# Mutating a minibinder against a Roadblock/LC7 protein

The target is a Roadblock/LC7 family protein from Syntrophoarchaeum: MLNDILKNVDGSIAVAIAGYDGMPVASAQTDPNFSIEDAVASAAMGLTYSKKMMEDASAGKVKESMTTTDAAIFFLRPIDEEYWIGMALEANGNLGKARLEMKKAIPLVQKQLQ

The starting design is an 80-residue minibinder: SLKELSEEEKELFLEYAERFGEAFYNPGAENSPNNPDFKFTEEEIEFLEKLGIDTNDKSPADIVLEFDDLLEEFLKEEAQ

Modelled complex:
């Protein structure tokens, strides 16, 4: 599943399913030099902070978070209260495909984690 | 909510999903629904209305948000 996501998305760097404790459940990467463990730990903290900010502002639930830099794009989506999926892309990567592939994966992951 | 779509229509749904998702996050692009000059094609309007989206009196960005909600429902059904 995760390796297929990487193959389907031009400019993919890495993809992971993880808990909010920063522990990956599954991961795959195109770039072997990318530190997926460090990225997952940092992203979990970032998502937790974003969820708290939106609760404090009464702004609803976080559906997705995207961070762009001059080097990369990081896309994060909550799956449920325990897990999330994230993807790292090159700055010019196929963002629309990445977003679609992550959306396709969420209900499949939810079935597996029941 | 999504009625029976043919396999060709399901493929088209996913093709539009990729395109609209990319364009939505690039608001300066000529093909972005947030660009004031953006227009859906006649084929796109016909398909959006087949999905049950009323394309009248709504901005293209609002239509894409409704499309996105239908996409999530569609993907849940396909996973079952």
């Amino acid at each position: 599943m995760l390796n297929d996501i990487l193959k389907n998305v031009d400019g993919s760097i890495a993809v992971a399913i993880a808990g909010y404790d920063g522990m990956p459940v599954a991961s795959a990467q195109t770039d072997p030099n990318f530190s997926i463990e460090d990225a997952v730990a940092s992203a979990a903290m970032g998502l937790t902070y974003s969820k708290k900010m939106m609760e404090d502002a009464s702004a609803g639930k976080v559906k997705e978070s995207m961070t762009t830099t001059d080097a990369a794009i990081f896309f994060l989506r909550p799956i449920d209260e325990e897990y999330w999926i994230g993807m790292a892309l090159e700055a010019n990567g196929n963002l629309g495909k990445a977003r679609l592939e992550m959306k396709k994966a969420i209900p499949l992951v939810q079935k597996q984690l029941q | 909510s999504l009625k029976e779509l043919s396999e060709e229509e399901k493929e088209l749904f996913l093709e539009y999903a990729e395109r609209f998702g990319e364009a939505f996050y690039n608001p300066g692009a000529e093909n972005s629904p947030n660009n004031p000059d953006f227009k859906f094609t006649e084929e796109e309007i016909e398909f959006l209305e087949k999905l049950g989206i009323d394309t009248n009196d709504k901005s293209p960005a609002d239509i894409v948000l409704e499309f996105d909600d239908l996409l999530e429902e569609f993907l849940k059904e396909e996973a079952q």

The site is a largely helical, positively charged stretch of the target, where K97, R99, K103, K104 and K111 lie among the nonpolar L95, L100, P107 and L108. The target's K63, R77 and N94 sit nearby. Binder helix 1 meets the region from N94 to L100, and helix 3 runs alongside R99 to K111. Every structure and outcome here is predicted, and none is measured. Each variant is made from the incumbent, the best design so far, and compared with it.

1. F13I and Y25L together score about level with the starting design, which remains the incumbent. Both lie in helix 1, where position 13 makes no lasting target contact with either side chain. Y25 hydrogen-bonds to the target's E64 and rests against M66 and R99. Leucine gives up the bond but adds the target's F75 and L95 as neighbours. Nonpolar contact may offset the polar loss, though the two mutations cannot be separated here.

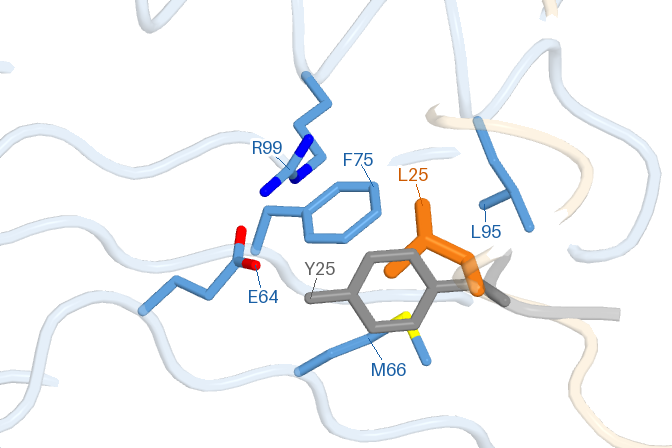
Y25L near the target's E64, M66, F75, L95 and R99, with the old side chain gray, the new one orange and target residues blue. In every panel, a dashed line is a polar contact in that particular model; the description keeps to bonds found in a majority of the models.

2. A79D scores below the incumbent. Near the end of helix 3, A79 nestles against the target's P107 and L108 and makes a backbone hydrogen bond to K111. The variant cannot be placed reliably, plausibly because a carboxylate is costly to strip of water beside a nonpolar patch.

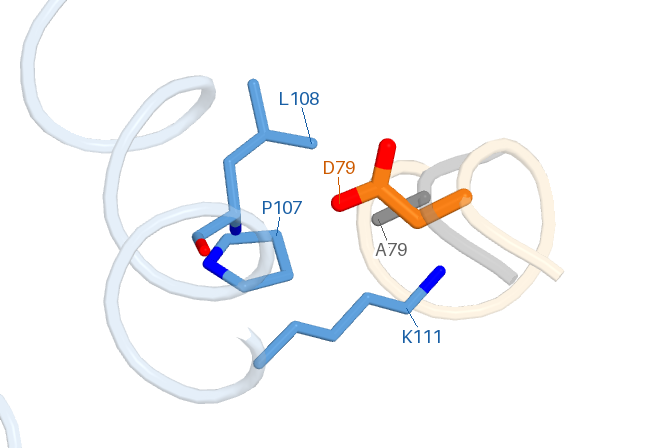
A79D beside the target's P107, L108 and K111.

3. E72L also scores below the incumbent. E72, in helix 3, forms salt bridges with the target's R77 and K103. Leucine has no charge to offer them, which may be why the prediction finds no convincing arrangement of the complex.

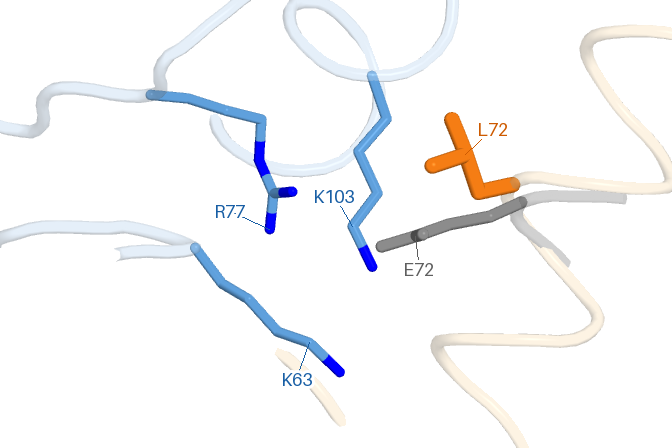
E72L with the target's K63, R77 and K103.

4. D68E scores above the starting design and becomes the incumbent. This helix 3 residue pairs with the target's R99 and K103 both before and after gaining a methylene. Contacts shift on helix 1 instead: E18 trades the target's N94 and G96 for a salt bridge with K97, E22 picks up N94, and L14 leaves the target's L100. The longer acid may let the binder settle differently.

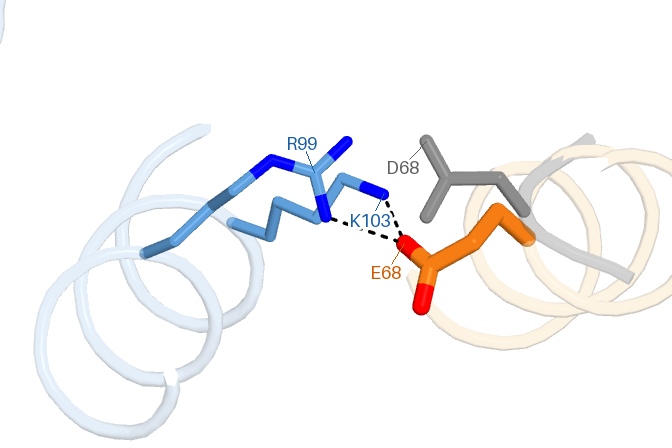
D68E facing the target's R99 and K103.

5. Y25L, on its own, scores below the new incumbent. The binder's tyrosine now lies against the target's R99 and hydrogen-bonds to it. Leucine touches the target's F75, L95 and R99 but has no hydroxyl for that bond. Binder E18 also loses its bridge to K97, and E22 its hold on N94, suggesting that the tyrosine helps position helix 1.

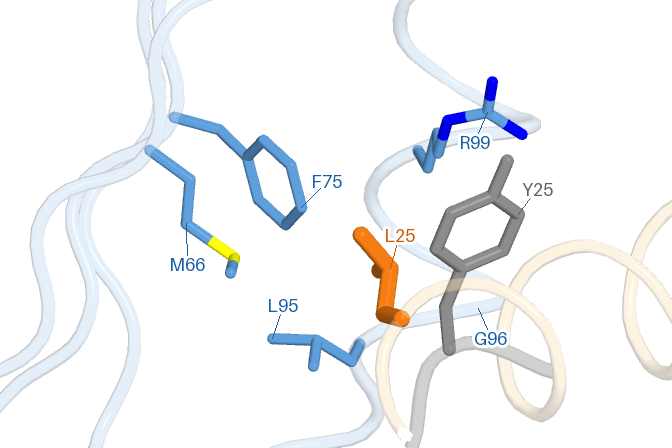
Y25L among the target's M66, F75, L95, G96 and R99.

6. Combining Y25L with E72D gives a variant that scores below the incumbent. Leucine again forfeits the hydrogen bond to the target's R99, and the same helix 1 links break. On helix 3, the shorter D72 keeps a salt bridge to the target's K103 but loses R77. Since Y25L alone already scores lower, this says little about E72D.

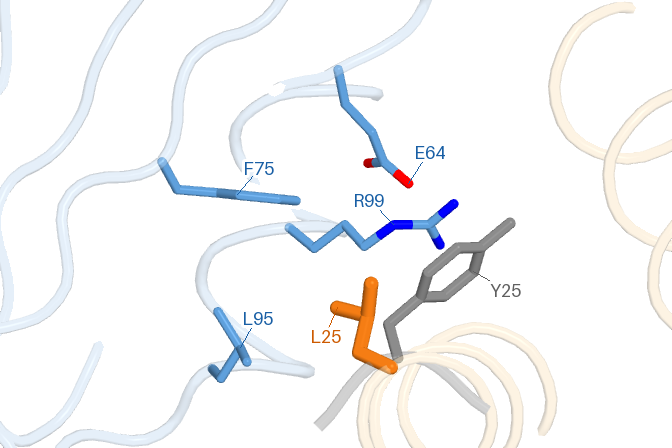
Y25L near the target's E64, F75, L95 and R99, with the old binder laid onto the new pose.

7. With L75W, the design scores below the incumbent. Either side chain on helix 3 lies against the target's K103 and K104, whose hydrocarbon stems offer nonpolar surface. The larger ring gains no new partner, and contact with the target's L100 passes from binder A17 to L71. The added bulk may nudge the helices out of their preferred fit.

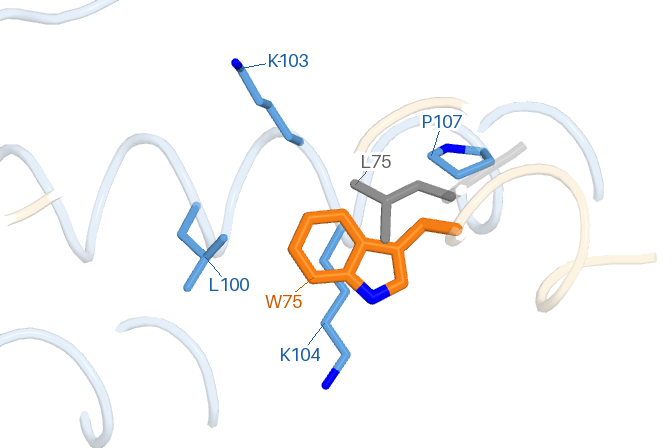
L75W alongside the target's L100, K103, K104 and P107.

8. K76Y scores above the incumbent and is carried forward with D68E. The helix 3 lysine only grazes the target's P107, whereas tyrosine packs against it, and binder Q80 gains a backbone hydrogen bond to K111. Aromatic rings often sit well on proline, and removing a positive charge near this basic surface may help too.

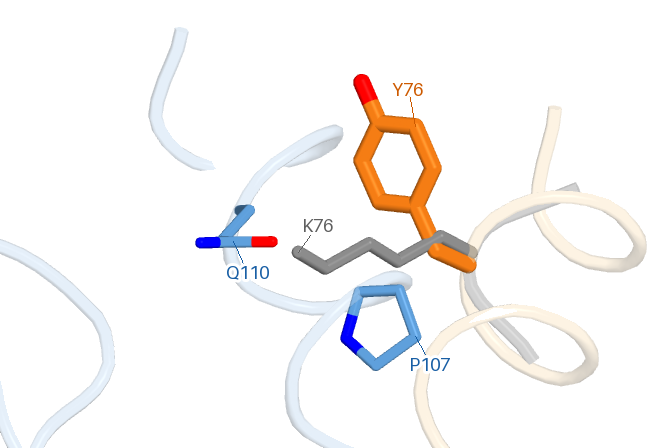
K76Y next to the target's P107 and Q110.

9. E18R scores far below the incumbent. On helix 1, E18 forms a salt bridge with the target's K97. Arginine touches G96 and K97 but puts like charges together. Binder A17 also loses the target's L100, and E22 loses N94, as might be expected if repulsion or bulk displaces the helix.

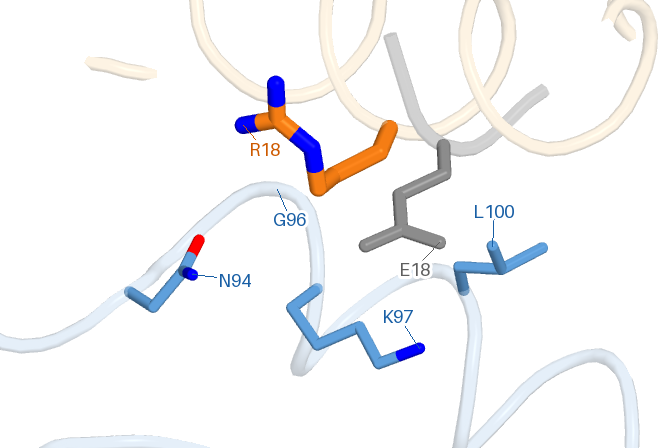
E18R with the target's N94, G96, K97 and L100.

10. The E68P variant scores far below the incumbent. It removes the acid that bridges the target's R99 and K103, and no dependable pose emerges. Proline also lacks the backbone amide hydrogen used in helical bonding, so lost charge and a distorted helix 3 could both contribute.

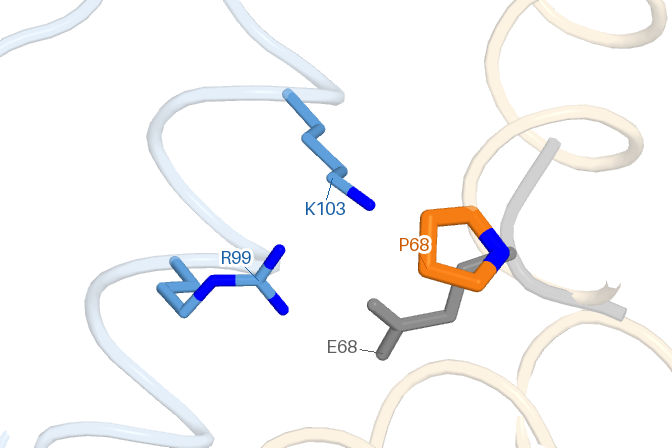
E68P near the target's R99 and K103, with the variant laid onto the earlier design's pose.

11. A17V likewise scores far below the incumbent. The methyl group of A17, on helix 1, meets the target's L100, and with valine the binder's placement becomes uncertain. The space is probably too tight for a branched side chain, and valine is also less suited to helices.

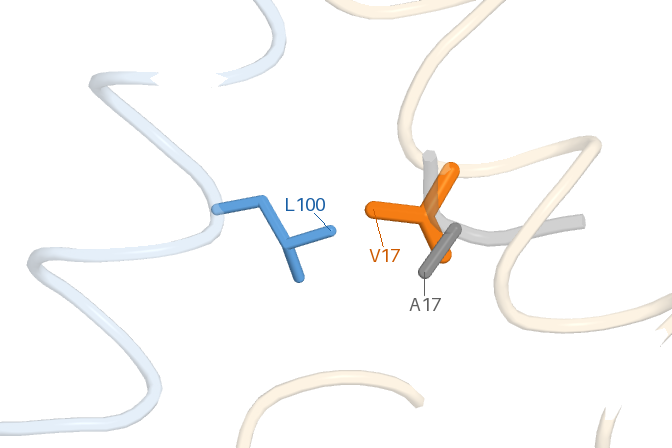
A17V opposite the target's L100.

12. Together, L71Q and A79I in helix 3 score far below the incumbent. Position 71 only brushes the target's L100 and K103 in either form, and I79 keeps alanine's contacts with P107, L108 and K111. Binder E72 stops packing against K103, and Q80 loses its backbone bond to K111. These modest changes do not readily explain so large a drop, and neither mutation can be singled out.

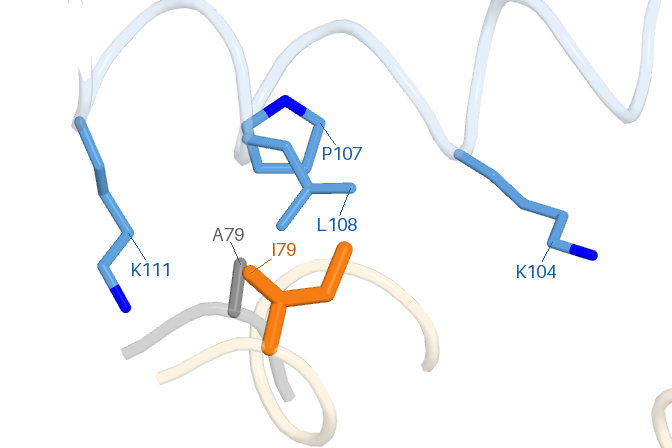
A79I beside the target's K104, P107, L108 and K111.

13. E18Q scores about the same as the incumbent and is not kept. Glutamine still lies against the target's K97, although the salt bridge is gone. Read alongside E18R, this suggests that position 18 can spare its negative charge but does not accept a large, positive side chain.

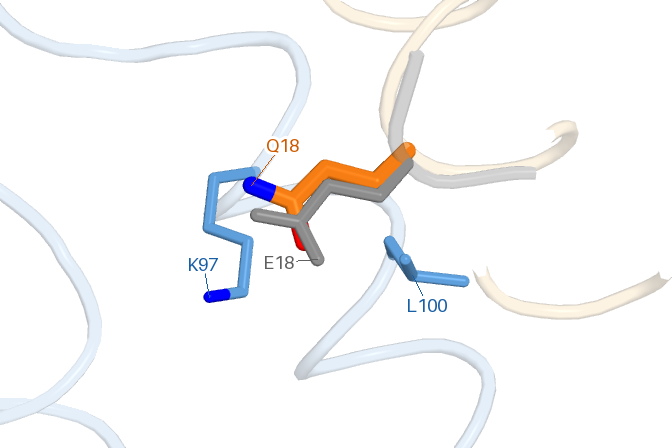
E18Q near the target's K97 and L100.

14. E72K scores far below the incumbent. The binder's glutamate pairs with the target's R77 and rests against K103, while the lysine variant yields no trustworthy pose. Repulsion is a likely cause and, with E72L, points to a need for an acid here.

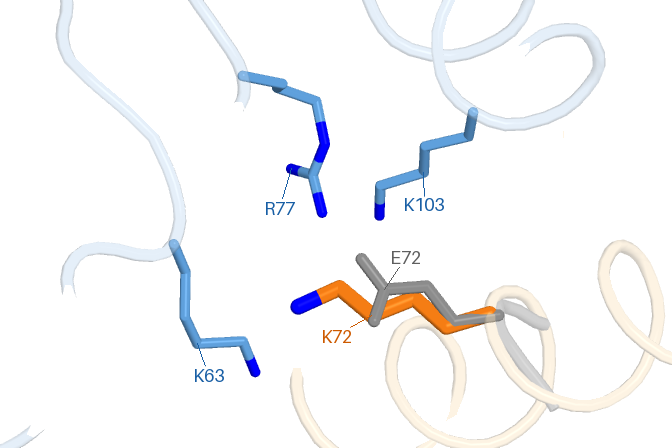
E72K near the target's K63, R77 and K103, with the variant laid onto the earlier design's pose.

15. G21Q scores below the incumbent. The helix 1 glycine hardly reaches the target's G96, whereas glutamine presses against it and hydrogen-bonds to R99. Meanwhile, binder E72 loses its packing against the target's K103. The new contacts do not explain the decline, though fitting a side chain into a narrow gap may strain the interface.

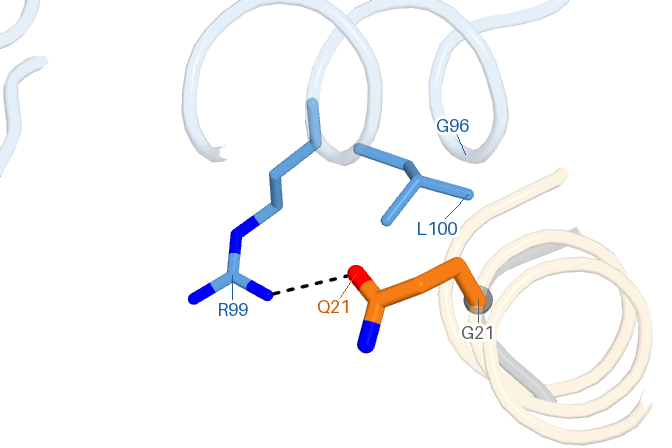
G21Q with the target's G96, R99 and L100.

16. E68D with E72D scores above the incumbent and replaces it, keeping Y76. Position 68 returns to aspartate and still bridges the target's R99 and K103. D72 exchanges a salt bridge with R77 for one with K103, and binder L71 now packs against that same lysine. The shorter acids may work well together around K103. Glutamate was favored at 68 earlier, so the best length appears to depend on the neighbours, and neither mutation earns sole credit.

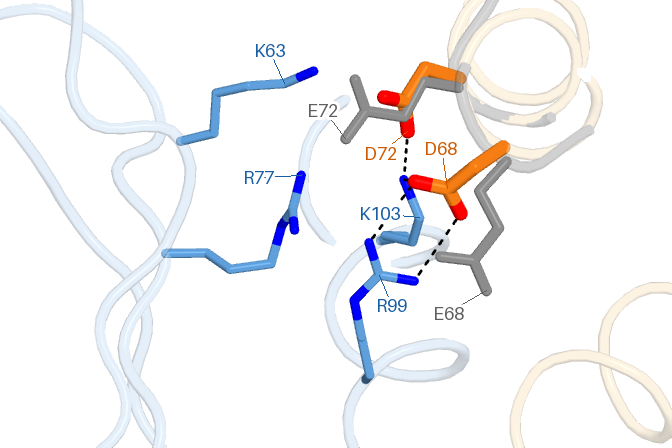
E68D and E72D among the target's K63, R77, R99 and K103.

17. Y25L in this background scores far below the incumbent. Leucine preserves contact with the target's L95 and R99 but drops the hydrogen bond to R99. Binder E18 again loses its K97 bridge and E22 loses N94, while new contacts from L14 and E18 evidently fail to compensate. Leucine scores lower whenever it replaces a tyrosine bonded to R99, suggesting that this bond matters. In the first variant, tyrosine's partner was E64, and F13I came along too.

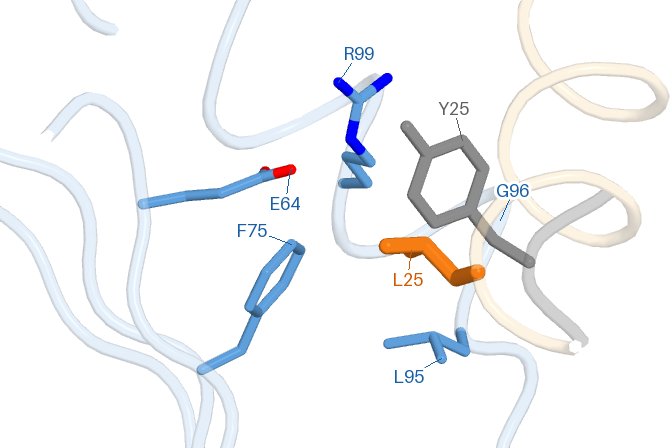
Y25L with the target's E64, F75, L95, G96 and R99.

18. G28A scores below the incumbent. Neither residue at this binder loop position keeps contact with the target, yet helix 1 rearranges its partners. E18 trades its bridge to the target's K97 for a hydrogen bond to N94, E22 moves from N94 to the G96 backbone, and L14 reaches L100. Glycine may permit a loop shape that alanine disfavors, making the effect indirect.

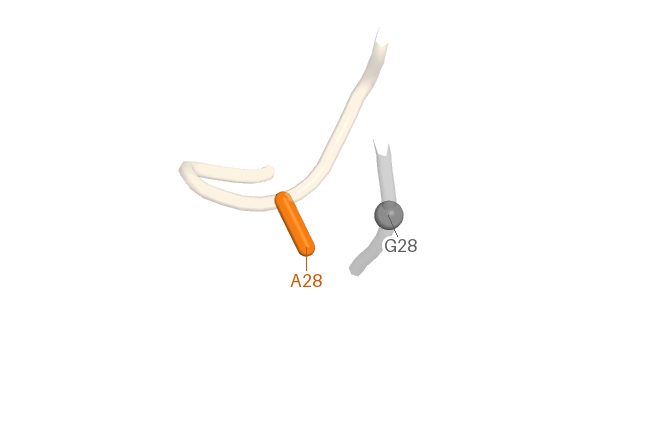
G28A, with no target residue close enough to be drawn.

The best design comes from variant 16 and scores far above the start, with a confidently predicted interface. Because position 68 reverts, its net mutations are E72D and K76Y.

Its sequence is: SLKELSEEEKELFLEYAERFGEAFYNPGAENSPNNPDFKFTEEEIEFLEKLGIDTNDKSPADIVLEFDDLLDEFLYEEAQ

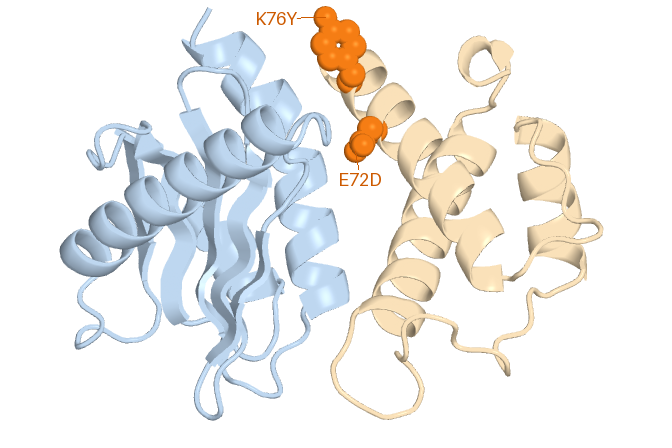
The final complex, with the target pale blue, the binder pale orange and side chains that differ from the start as orange spheres.

The predictions favor a binder whose helix 3 presents acids to the target's basic residues: D68 to R99 and K103, D72 to K103, and D69, which is never varied, to K63. Acid lengths at 68 and 72 are best judged together. Farther along, they favor leucine at 75 against the target's K103 and K104, tyrosine at 76 on P107, and alanine at 79 beside P107 and L108.

On helix 1, they favor small residues at 17 and 21, glutamate or glutamine at 18 by the target's K97, and a tyrosine at 25 that can hydrogen-bond to R99. Binder E22 and the loop residue N26 supply hydrogen bonds around the target's N94, and glycine is preferred over alanine at 28. The changes predicted to weaken binding, and so to avoid, include positive charge at 18 or 72, leucine at 72, proline at 68, aspartate at 79, and extra bulk at 17, 21 or 75.